A surface that mixes charged groups with oily side chains poses a double problem: a binder must cover the nonpolar patches while replacing the hydrogen bonds that polar groups lose when water is displaced. Such a site was presented by a G-protein coupled receptors family 2 profile 1 domain-containing protein from Biomphalaria glabrata, and the binder was an antibody Fv. All structures and binding effects described here are model predictions, and experiments might show otherwise.

Target sequence: ELIQILVAAAMTQVERIVHSMTVEQREKREQAILACTKAVYDIDPNEIFCNMTIDISCWPPTRANSTVAIQCFEHDGTNPKHKARRHCSENGIWSRIDFTDCFIEDPVVDPVM

Starting heavy and light chains: VH: DVKLVESGGGLVKLGGSLKLSCAASGFTFSNSVMSWVRQTPEKRLELVAVIKPDGNNKYYPDTVKGRFTISRDNAQNTLYLQMSSLKSEDTALYYCARIDYRMAGAMDYWGQGTTLTVSS VL: DVVMTQTPLSLPVSLGDQASISCRSSQSVDLLDQVTYLHWYLQKPGQSPKLLIYKASNRASGVPDRFSGSGSGTDFTLKISRVEAEDLGVYFCSQSLFRPSTFGGGTKLEIK

This is the structural model for those sequences.
């Protein structure tokens, strides 16, 4: 109890967001991280690439000069049917994350007829 | 012009029930995330409930969970808040507000509010 | 819940003065240091709150450019370069990153 309170006070933002997830959401995240981690085996170490990184989501190792898209993380206000994007530069440096599509609500079609 | 008009407030005894309404116009209500926010007599603002366009994805803080139900009628452009088991702490001015997640969850339009008073 | 702390609670000014209002959150509201979930509202006397600034620094539609917001992480500031009579009221900051969204206690901008 006290240890959990002290750890919570020191937690990073990512840890706080993950802690707020349901059990089902955390299980989905763990499965996505596992799949992302396995992508390391597909990388030629002699290529220029951006390293796998894990925040709320897992960004797989990605070749230079390419853009990867992953499912938006599940949180209040995000849409997991859409994708976040990140570009790997020609020098193997990750761009900032593009979350633009994660905040778009899908229209509801009224089935009146 | 976006317009939100709340109604249904009044005086209710402890443990009672009341249903609030919010009439929306000037925007596509069926595409919008809607919320209820209350302002206590001490002037503090508190989120009460959120509902997504499909009417099924809802959120309540623990203070009202199990006692309040947010709902919407997209054909009538109307948002509702069904309140039950009312406590003195529920006395407040209740606003409906639109949430825009492209603005990172800002509440870009608010109604004028309707007052609930819970008396012993 | 994320606690939003505003200072000062009351800010007396003369018309034409610059005004500055502080908001501090109990934890960072910058998602991955990229998107800031911090907003400012103005509640004029007898009115409902209205959105003034979203995402720390973006003015809502129709908000004059004398209002500016800044800050990141846990520390945020709203500035009014030349206070006008229509600017009087209570200013609230709010975060929307962590459930539930929470509001500061308010800063009342009033004439000396």
């Amino acid at each position: 109890e006290l240890i959990q309170i002290l750890v919570a006070a020191a937690m990073t933002q990512v840890e706080r967001i993950v802690h707020s997830m349901t059990v089902e959401q955390r299980e989905k995240r763990e499965q996505a991280i596992l799949a992302c981690t396995k992508a390391v085996y597909d990388i030629d170490p002699n290529e220029i690439f951006c390293n796998m990184t894990i925040d709320i989501s897992c960004w797989p190792p990605t070749r230079a000069n390419s853009t990867v898209a992953i499912q938006c993380f599940e949180h209040d206000g995000t849409n997991p049917k859409h994708k976040a994007r990140r570009h790997c530069s020609e020098n193997g440096i990750w761009s900032r994350i593009d979350f633009t599509d994660c905040f778009i609500e899908d229209p509801v079609v009224d089935p009146v007829m | 012009d976006v317009k939100l008009v709340e109604s249904g407030g009044g005086l209710v005894k402890l443990g009672g029930s009341l249903k609030l309404s919010c009439a929306a116009s000037g925007f596509t209500f069926s595409n919008s995330v809607m919320s209820w926010v209350r302002q206590t007599p001490e002037k503090r603002l508190e989120l009460v409930a959120v509902i997504k366009p499909d009417g099924n994805n809802k959120y309540y803080p623990d203070t009202v969970k199990g006692r309040f139900t947010i709902s919407r009628d997209n054909a009538q452009n109307t948002l509702y808040l069904q309140m039950s088991s009312l406590k003195s702490e529920d006395t407040a001015l209740y606003y409906c507000a639109r949430i825009d997640y492209r603005m990172a969850g800002a509440m870009d339009y608010w109604g004028q509010g309707t007052t609930l008073t819970v008396s012993s | 819940d994320v606690v939003m702390t505003q200072t000062p609670l009351s800010l007396p000014v003369s018309l034409g003065d610059q005004a500055s209002i502080s908001c501090r959150s109990s934890q960072s509201v910058d998602l991955l240091d990229q998107v800031t979930y911090l907003h400012w509202y103005l509640q004029k006397p007898g009115q409902s709150p209205k959105l003034l600034i979203y995402k720390a620094s973006n003015r809502a539609s129709g908000v004059p450019d004398r209002f500016s917001g800044s800050g990141s992480g846990t520390d945020f500031t709203l500035k009014i370069s030349r206070v006008e009579a229509e600017d009087l009221g209570v200013y609230f900051c709010s975060q929307s990153l962590f459930r539930p969204s929470t509001f500061g206690g308010g800063t009342k901008l009033e004439i000396k």

Residues are numbered sequentially along each chain, not by an antibody convention. The starting design served as the initial working design.

The first candidate carried light L31I, in CDR-L1, where the leucine packed against target F73. After this edit, the binder was predicted to lose affinity relative to the working design. No reliable pose emerged. Isoleucine is as oily as leucine but branches nearer the backbone, so the position may have required a particular shape.

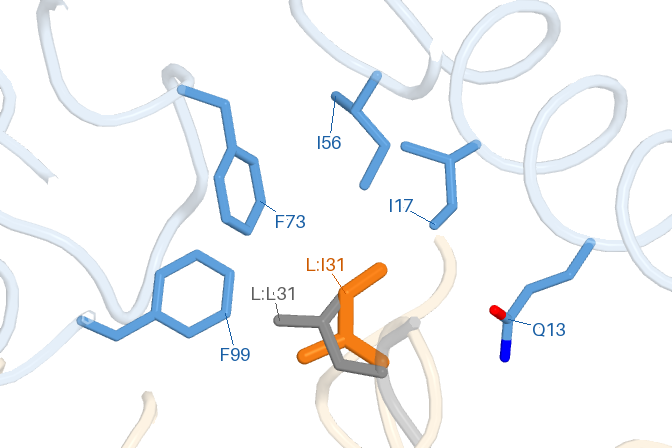
Light L31I is shown near target I56, F73 and F99, with the old side chain gray, the new one orange and target residues blue. Throughout, dashed lines are the polar contacts of just the one model drawn; the description keeps to bonds found in a majority of the models.

Heavy Y101H + light R99F changed both partners of target D76. The CDR-H3 tyrosine hydrogen-bonded to it and lay against target G77 and F103, while the CDR-L3 arginine formed a salt bridge. The model suggested that the pair severely hindered recognition, and it could not place the binder with confidence. Leaving a carboxylate poorly partnered may have been costly, but the two edits could not be judged separately.

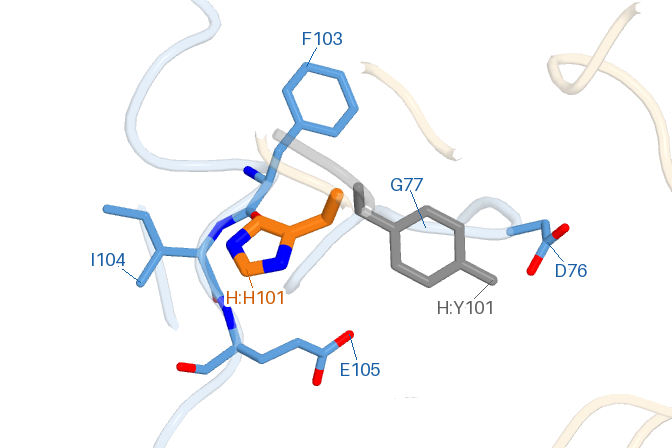
Heavy Y101H is shown near target D76, G77 and F103, with the variant laid onto the earlier pose.

Heavy Y101R + light R99Q replaced the same two partners of target D76. This variant behaved computationally as a binder equivalent to the working design and was not kept. In a shifted pose, heavy R101 lay along target G77, T78 and N79, light Q99 hydrogen-bonded to D76, and heavy K52 supplied a new salt bridge to it. The carboxylate's needs apparently could be met in more than one way.

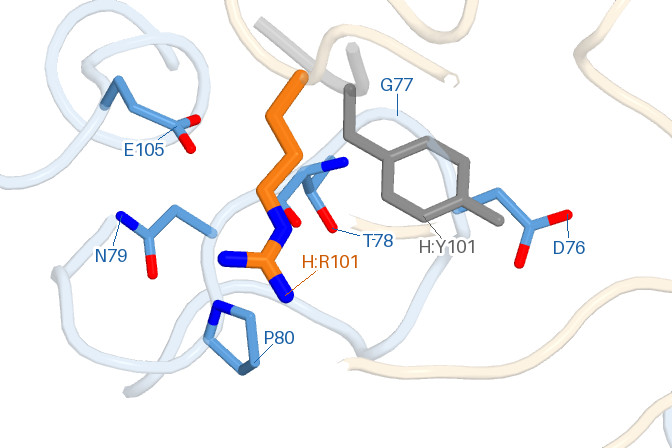
Heavy Y101R is shown near target G77, T78 and N79, with the old binder laid onto the new pose.

Light L97T altered a CDR-L3 residue whose backbone hydrogen-bonded to target H75. After the edit, predicted affinity fell far below that of the working design, and no dependable pose remained. Threonine has the same backbone groups, so the lost bond was not directly explained. Its shorter, branched side chain may have supported the loop less well.

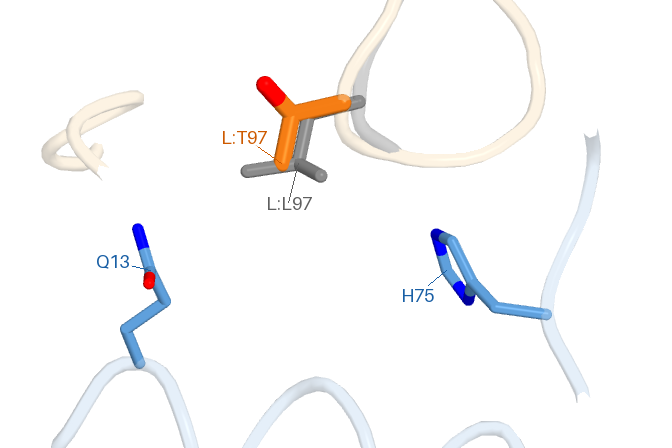
Light L97T is shown near target Q13 and H75, with the variant laid onto the earlier pose.

Light D30Y changed a CDR-L1 residue that bonded through its backbone to target Q13. The model indicated that it greatly hindered recognition, leaving the binder's placement uncertain. A bulky ring may have been hard to accommodate where the main chain approached the target helix.

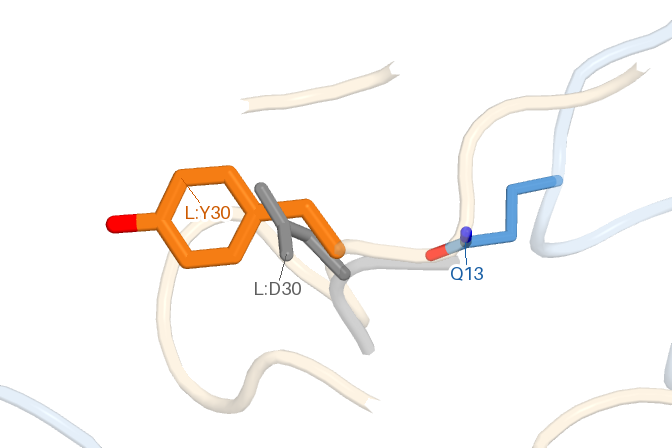
Light D30Y is shown near target Q13.

Heavy R102F replaced a CDR-H3 arginine that only grazed target F103 and I104. The variant was modelled as an equivalent binder and was set aside. The new ring packed against target F103, but the pose moved and heavy-chain contacts with target E105 and P107 disappeared. The gains and losses probably cancelled.

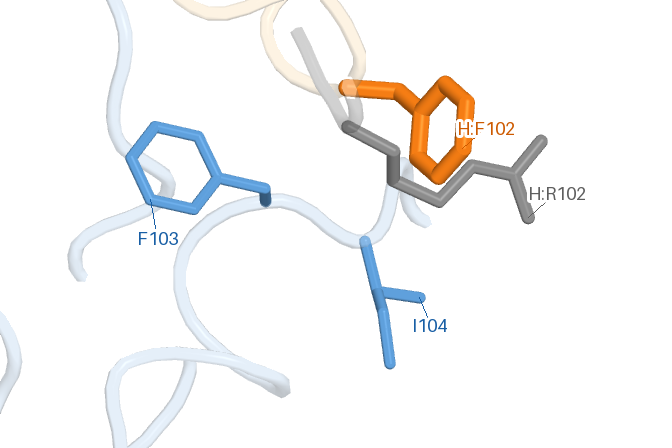
Heavy R102F is shown near target F103 and I104.

Light Q27P, in CDR-L1, replaced a glutamine that both hydrogen-bonded to and packed against target R16. After this edit, the binder showed a predicted gain in affinity, and it became the working design. Proline retained the packing without the hydrogen bond. An exposed hydrogen bond often contributes little because water competes for it, and proline may have helped by restricting the loop's flexibility.

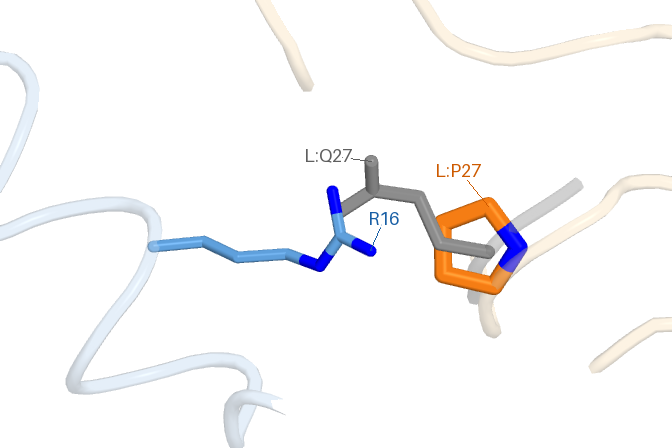
Light Q27P is shown near target R16.

Light Y37L changed a CDR-L1 tyrosine that rested against target F103. The model suggested that it enhanced recognition, so it too was carried forward. Leucine made no persistent target contact, but heavy K52 gained a salt bridge to target E74 and packing on D76, and heavy R102 reached target E105. The smaller side chain may have let the heavy chain settle more favorably.

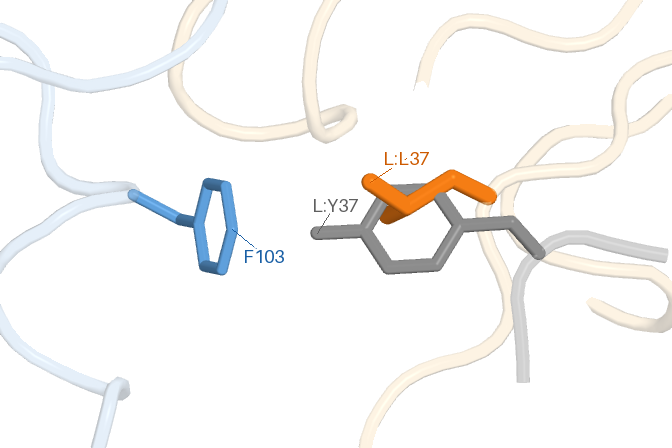
Light Y37L is shown near target F103.

Heavy Y101R was next tried alone, with the tyrosine now lying across target G77, T78, N79, F103 and E105. The variant behaved in the calculation as a compromised binder. Arginine added hydrogen bonds with target T78 and E105 but gave up F103, and heavy K52 lost its bond to the T78 backbone. The aromatic ring seemed the better fit here; the earlier parity had involved a second edit and a different background.

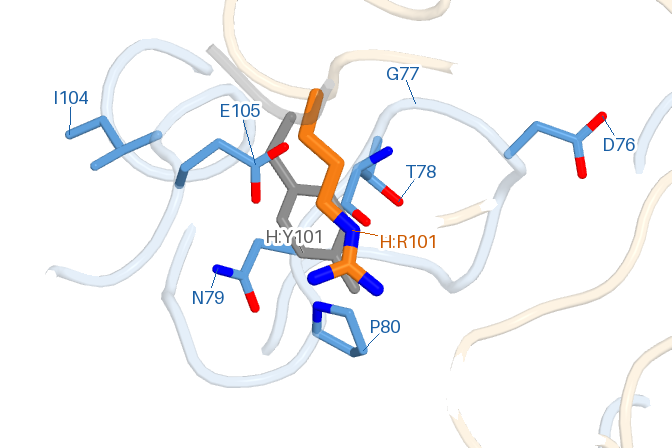
Heavy Y101R is shown near target G77, T78, N79 and E105.

Light L31S replaced a leucine that by now touched both target F73 and F99. After the edit, the binder was predicted to lose affinity. Serine kept no stable contact, and new interactions elsewhere did not compensate. Together with the isoleucine result, this suggested that the aromatic patch needed both the nonpolar bulk and the shape of leucine.

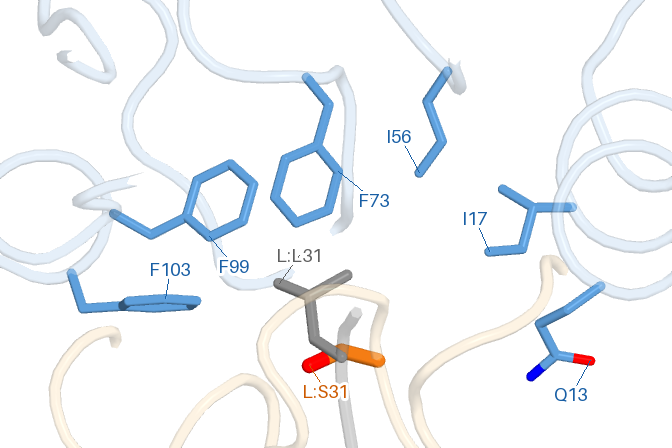
Light L31S is shown near target F73 and F99.

Heavy N57R + light D33T changed a CDR-H2 asparagine that hydrogen-bonded to target Q25 and E74, and a CDR-L1 aspartate whose backbone bonded to target R96. The model suggested that the pair hindered recognition. Arginine formed a salt bridge with target E74 and packed on P80 but abandoned Q25, while threonine only brushed R96. The new ion pair apparently did not repay the lost hydrogen bonds, although neither edit was isolated.

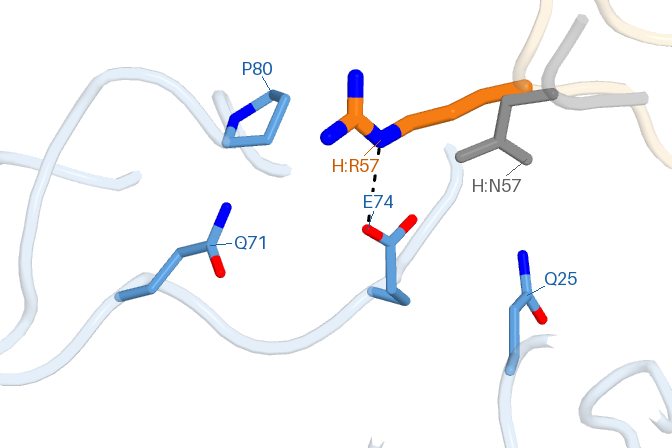
Heavy N57R is shown near target Q25, E74 and P80.

Heavy Y59H + heavy D100I replaced a CDR-H2 tyrosine that skimmed target S20 and D76, and a CDR-H3 aspartate lying close to the like charge of target E105. The variant was modelled as an improved binder and became the working design. Both new side chains made only marginal contact, but the backbones of heavy Y101 and R102 now hydrogen-bonded to target E105. Relief of charge repulsion was a plausible cause, though the histidine may also have contributed.

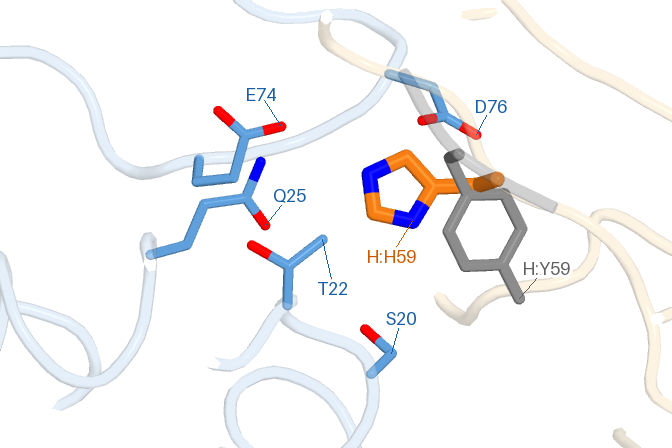
Heavy Y59H is shown near target S20, T22, Q25, E74 and D76.

Heavy K52M + light S101R changed a CDR-H2 lysine that packed on target D76 and bonded to the backbone of target H75 and T78, along with a CDR-L3 serine that had no lasting contact. After these edits, predicted affinity was at parity with the working design, which was retained. Methionine preserved the packing but not the hydrogen bonds, while arginine formed a salt bridge with target D76. One polar interaction may simply have substituted for others.

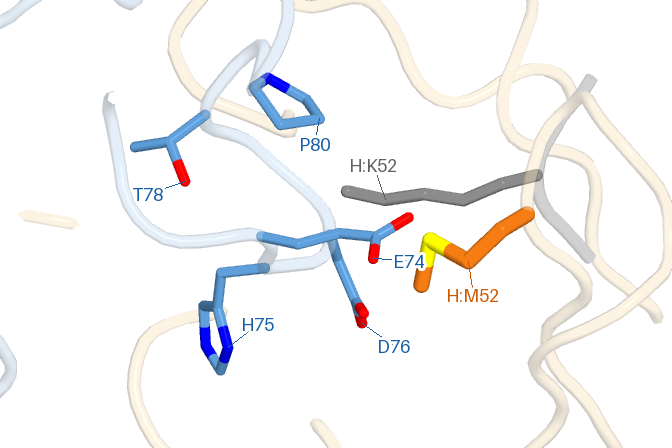
Heavy K52M is shown near target H75, D76 and T78.

Light D30G + light L37S shortened two CDR-L1 residues, the aspartate whose backbone bonded to target Q13 and the leucine at the edge of target H75. The model indicated that the pair hindered recognition. Glycine kept the backbone bond, serine made no steady contact, and light Q34 lost its packing on target I97. Either added flexibility or lost nonpolar bulk could have loosened the loop.

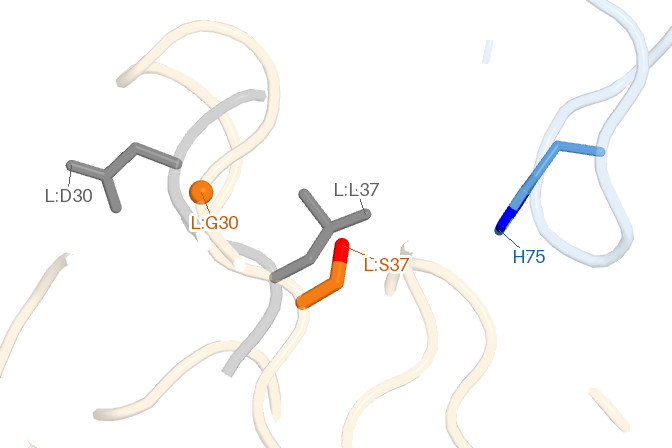
Light D30G + light L37S is shown with target H75.

Light D33E lengthened the acidic residue whose backbone bonded to target R96. The variant behaved as an equivalent binder in the prediction and was not adopted. The bond persisted, as was reasonable for a main-chain interaction and a conservative substitution.

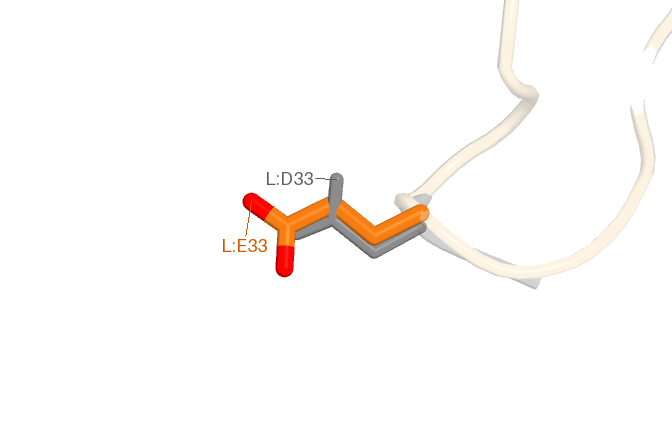
Light D33E is shown with no target residue close enough to be drawn.

Light S28D placed a charge in CDR-L1 where serine scarcely reached target Q13. After this edit, computed affinity was essentially unchanged, and the working design stood. Aspartate was equally peripheral and probably remained surrounded by water.

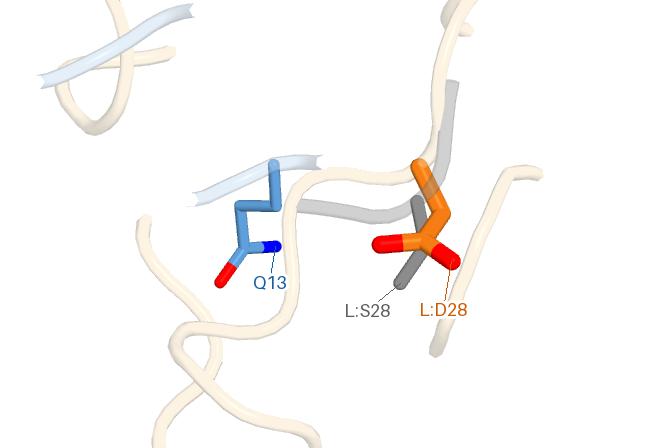
Light S28D is shown near target Q13.

Light D33R + light F98L changed the residue bonded to target R96 and a CDR-L3 phenylalanine covering target Q13, R16 and I17. The model suggested that the pair had little effect on recognition, and it was not kept. Arginine only grazed target R96, leucine still covered R16 and I17, and some packing around H75 and D76 was lost. The contacts did not explain why these losses cost so little.

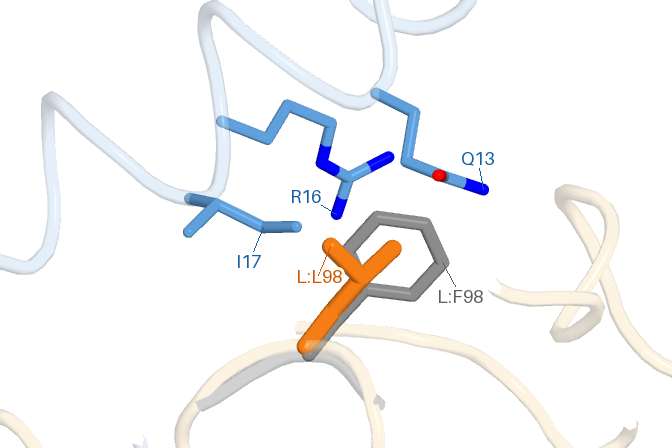
Light F98L is shown near target Q13, R16 and I17.

The best design overall combined light Q27P + light Y37L + heavy Y59H + heavy D100I. It was predicted to bind far better than the start, with a confidently modelled interface.

Final heavy and light chains: VH: DVKLVESGGGLVKLGGSLKLSCAASGFTFSNSVMSWVRQTPEKRLELVAVIKPDGNNKHYPDTVKGRFTISRDNAQNTLYLQMSSLKSEDTALYYCARIIYRMAGAMDYWGQGTTLTVSS VL: DVVMTQTPLSLPVSLGDQASISCRSSPSVDLLDQVTLLHWYLQKPGQSPKLLIYKASNRASGVPDRFSGSGSGTDFTLKISRVEAEDLGVYFCSQSLFRPSTFGGGTKLEIK

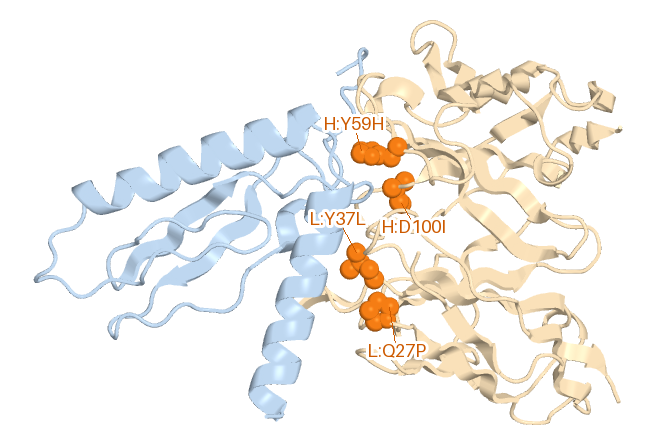
The whole final complex is shown with the target pale blue, the binder pale orange and the side chains that differ from the start as orange spheres.

For this target, the predictions favored nonpolar coverage of its aromatic residues: leucine at light 31 against target F73 and F99, and tyrosine at heavy 101 across target G77 to N79 and F103. Along the target helix bearing Q13, R16 and I17, they favored proline at light 27 and accepted a hydrophobic side chain at light 98. The target loop from E74 to T78 was best served by hydrogen-bond donors and positive charge, supplied by heavy K52, heavy N57 and light R99, although some of these partners could be exchanged.

The predictions also favored preserving the loops that made backbone bonds to target Q13, H75 and E105. This meant retaining light D30 and L97, choosing leucine over tyrosine at light 37, and probably keeping negative charge away from heavy 100, where isoleucine was accepted together with histidine at heavy 59. They disfavored bulk at light 30, short or beta-branched side chains at light 31 and 97, and replacing both partners of target D76 with rings. A new salt bridge was no guarantee of higher predicted affinity when it came at the expense of existing hydrogen bonds.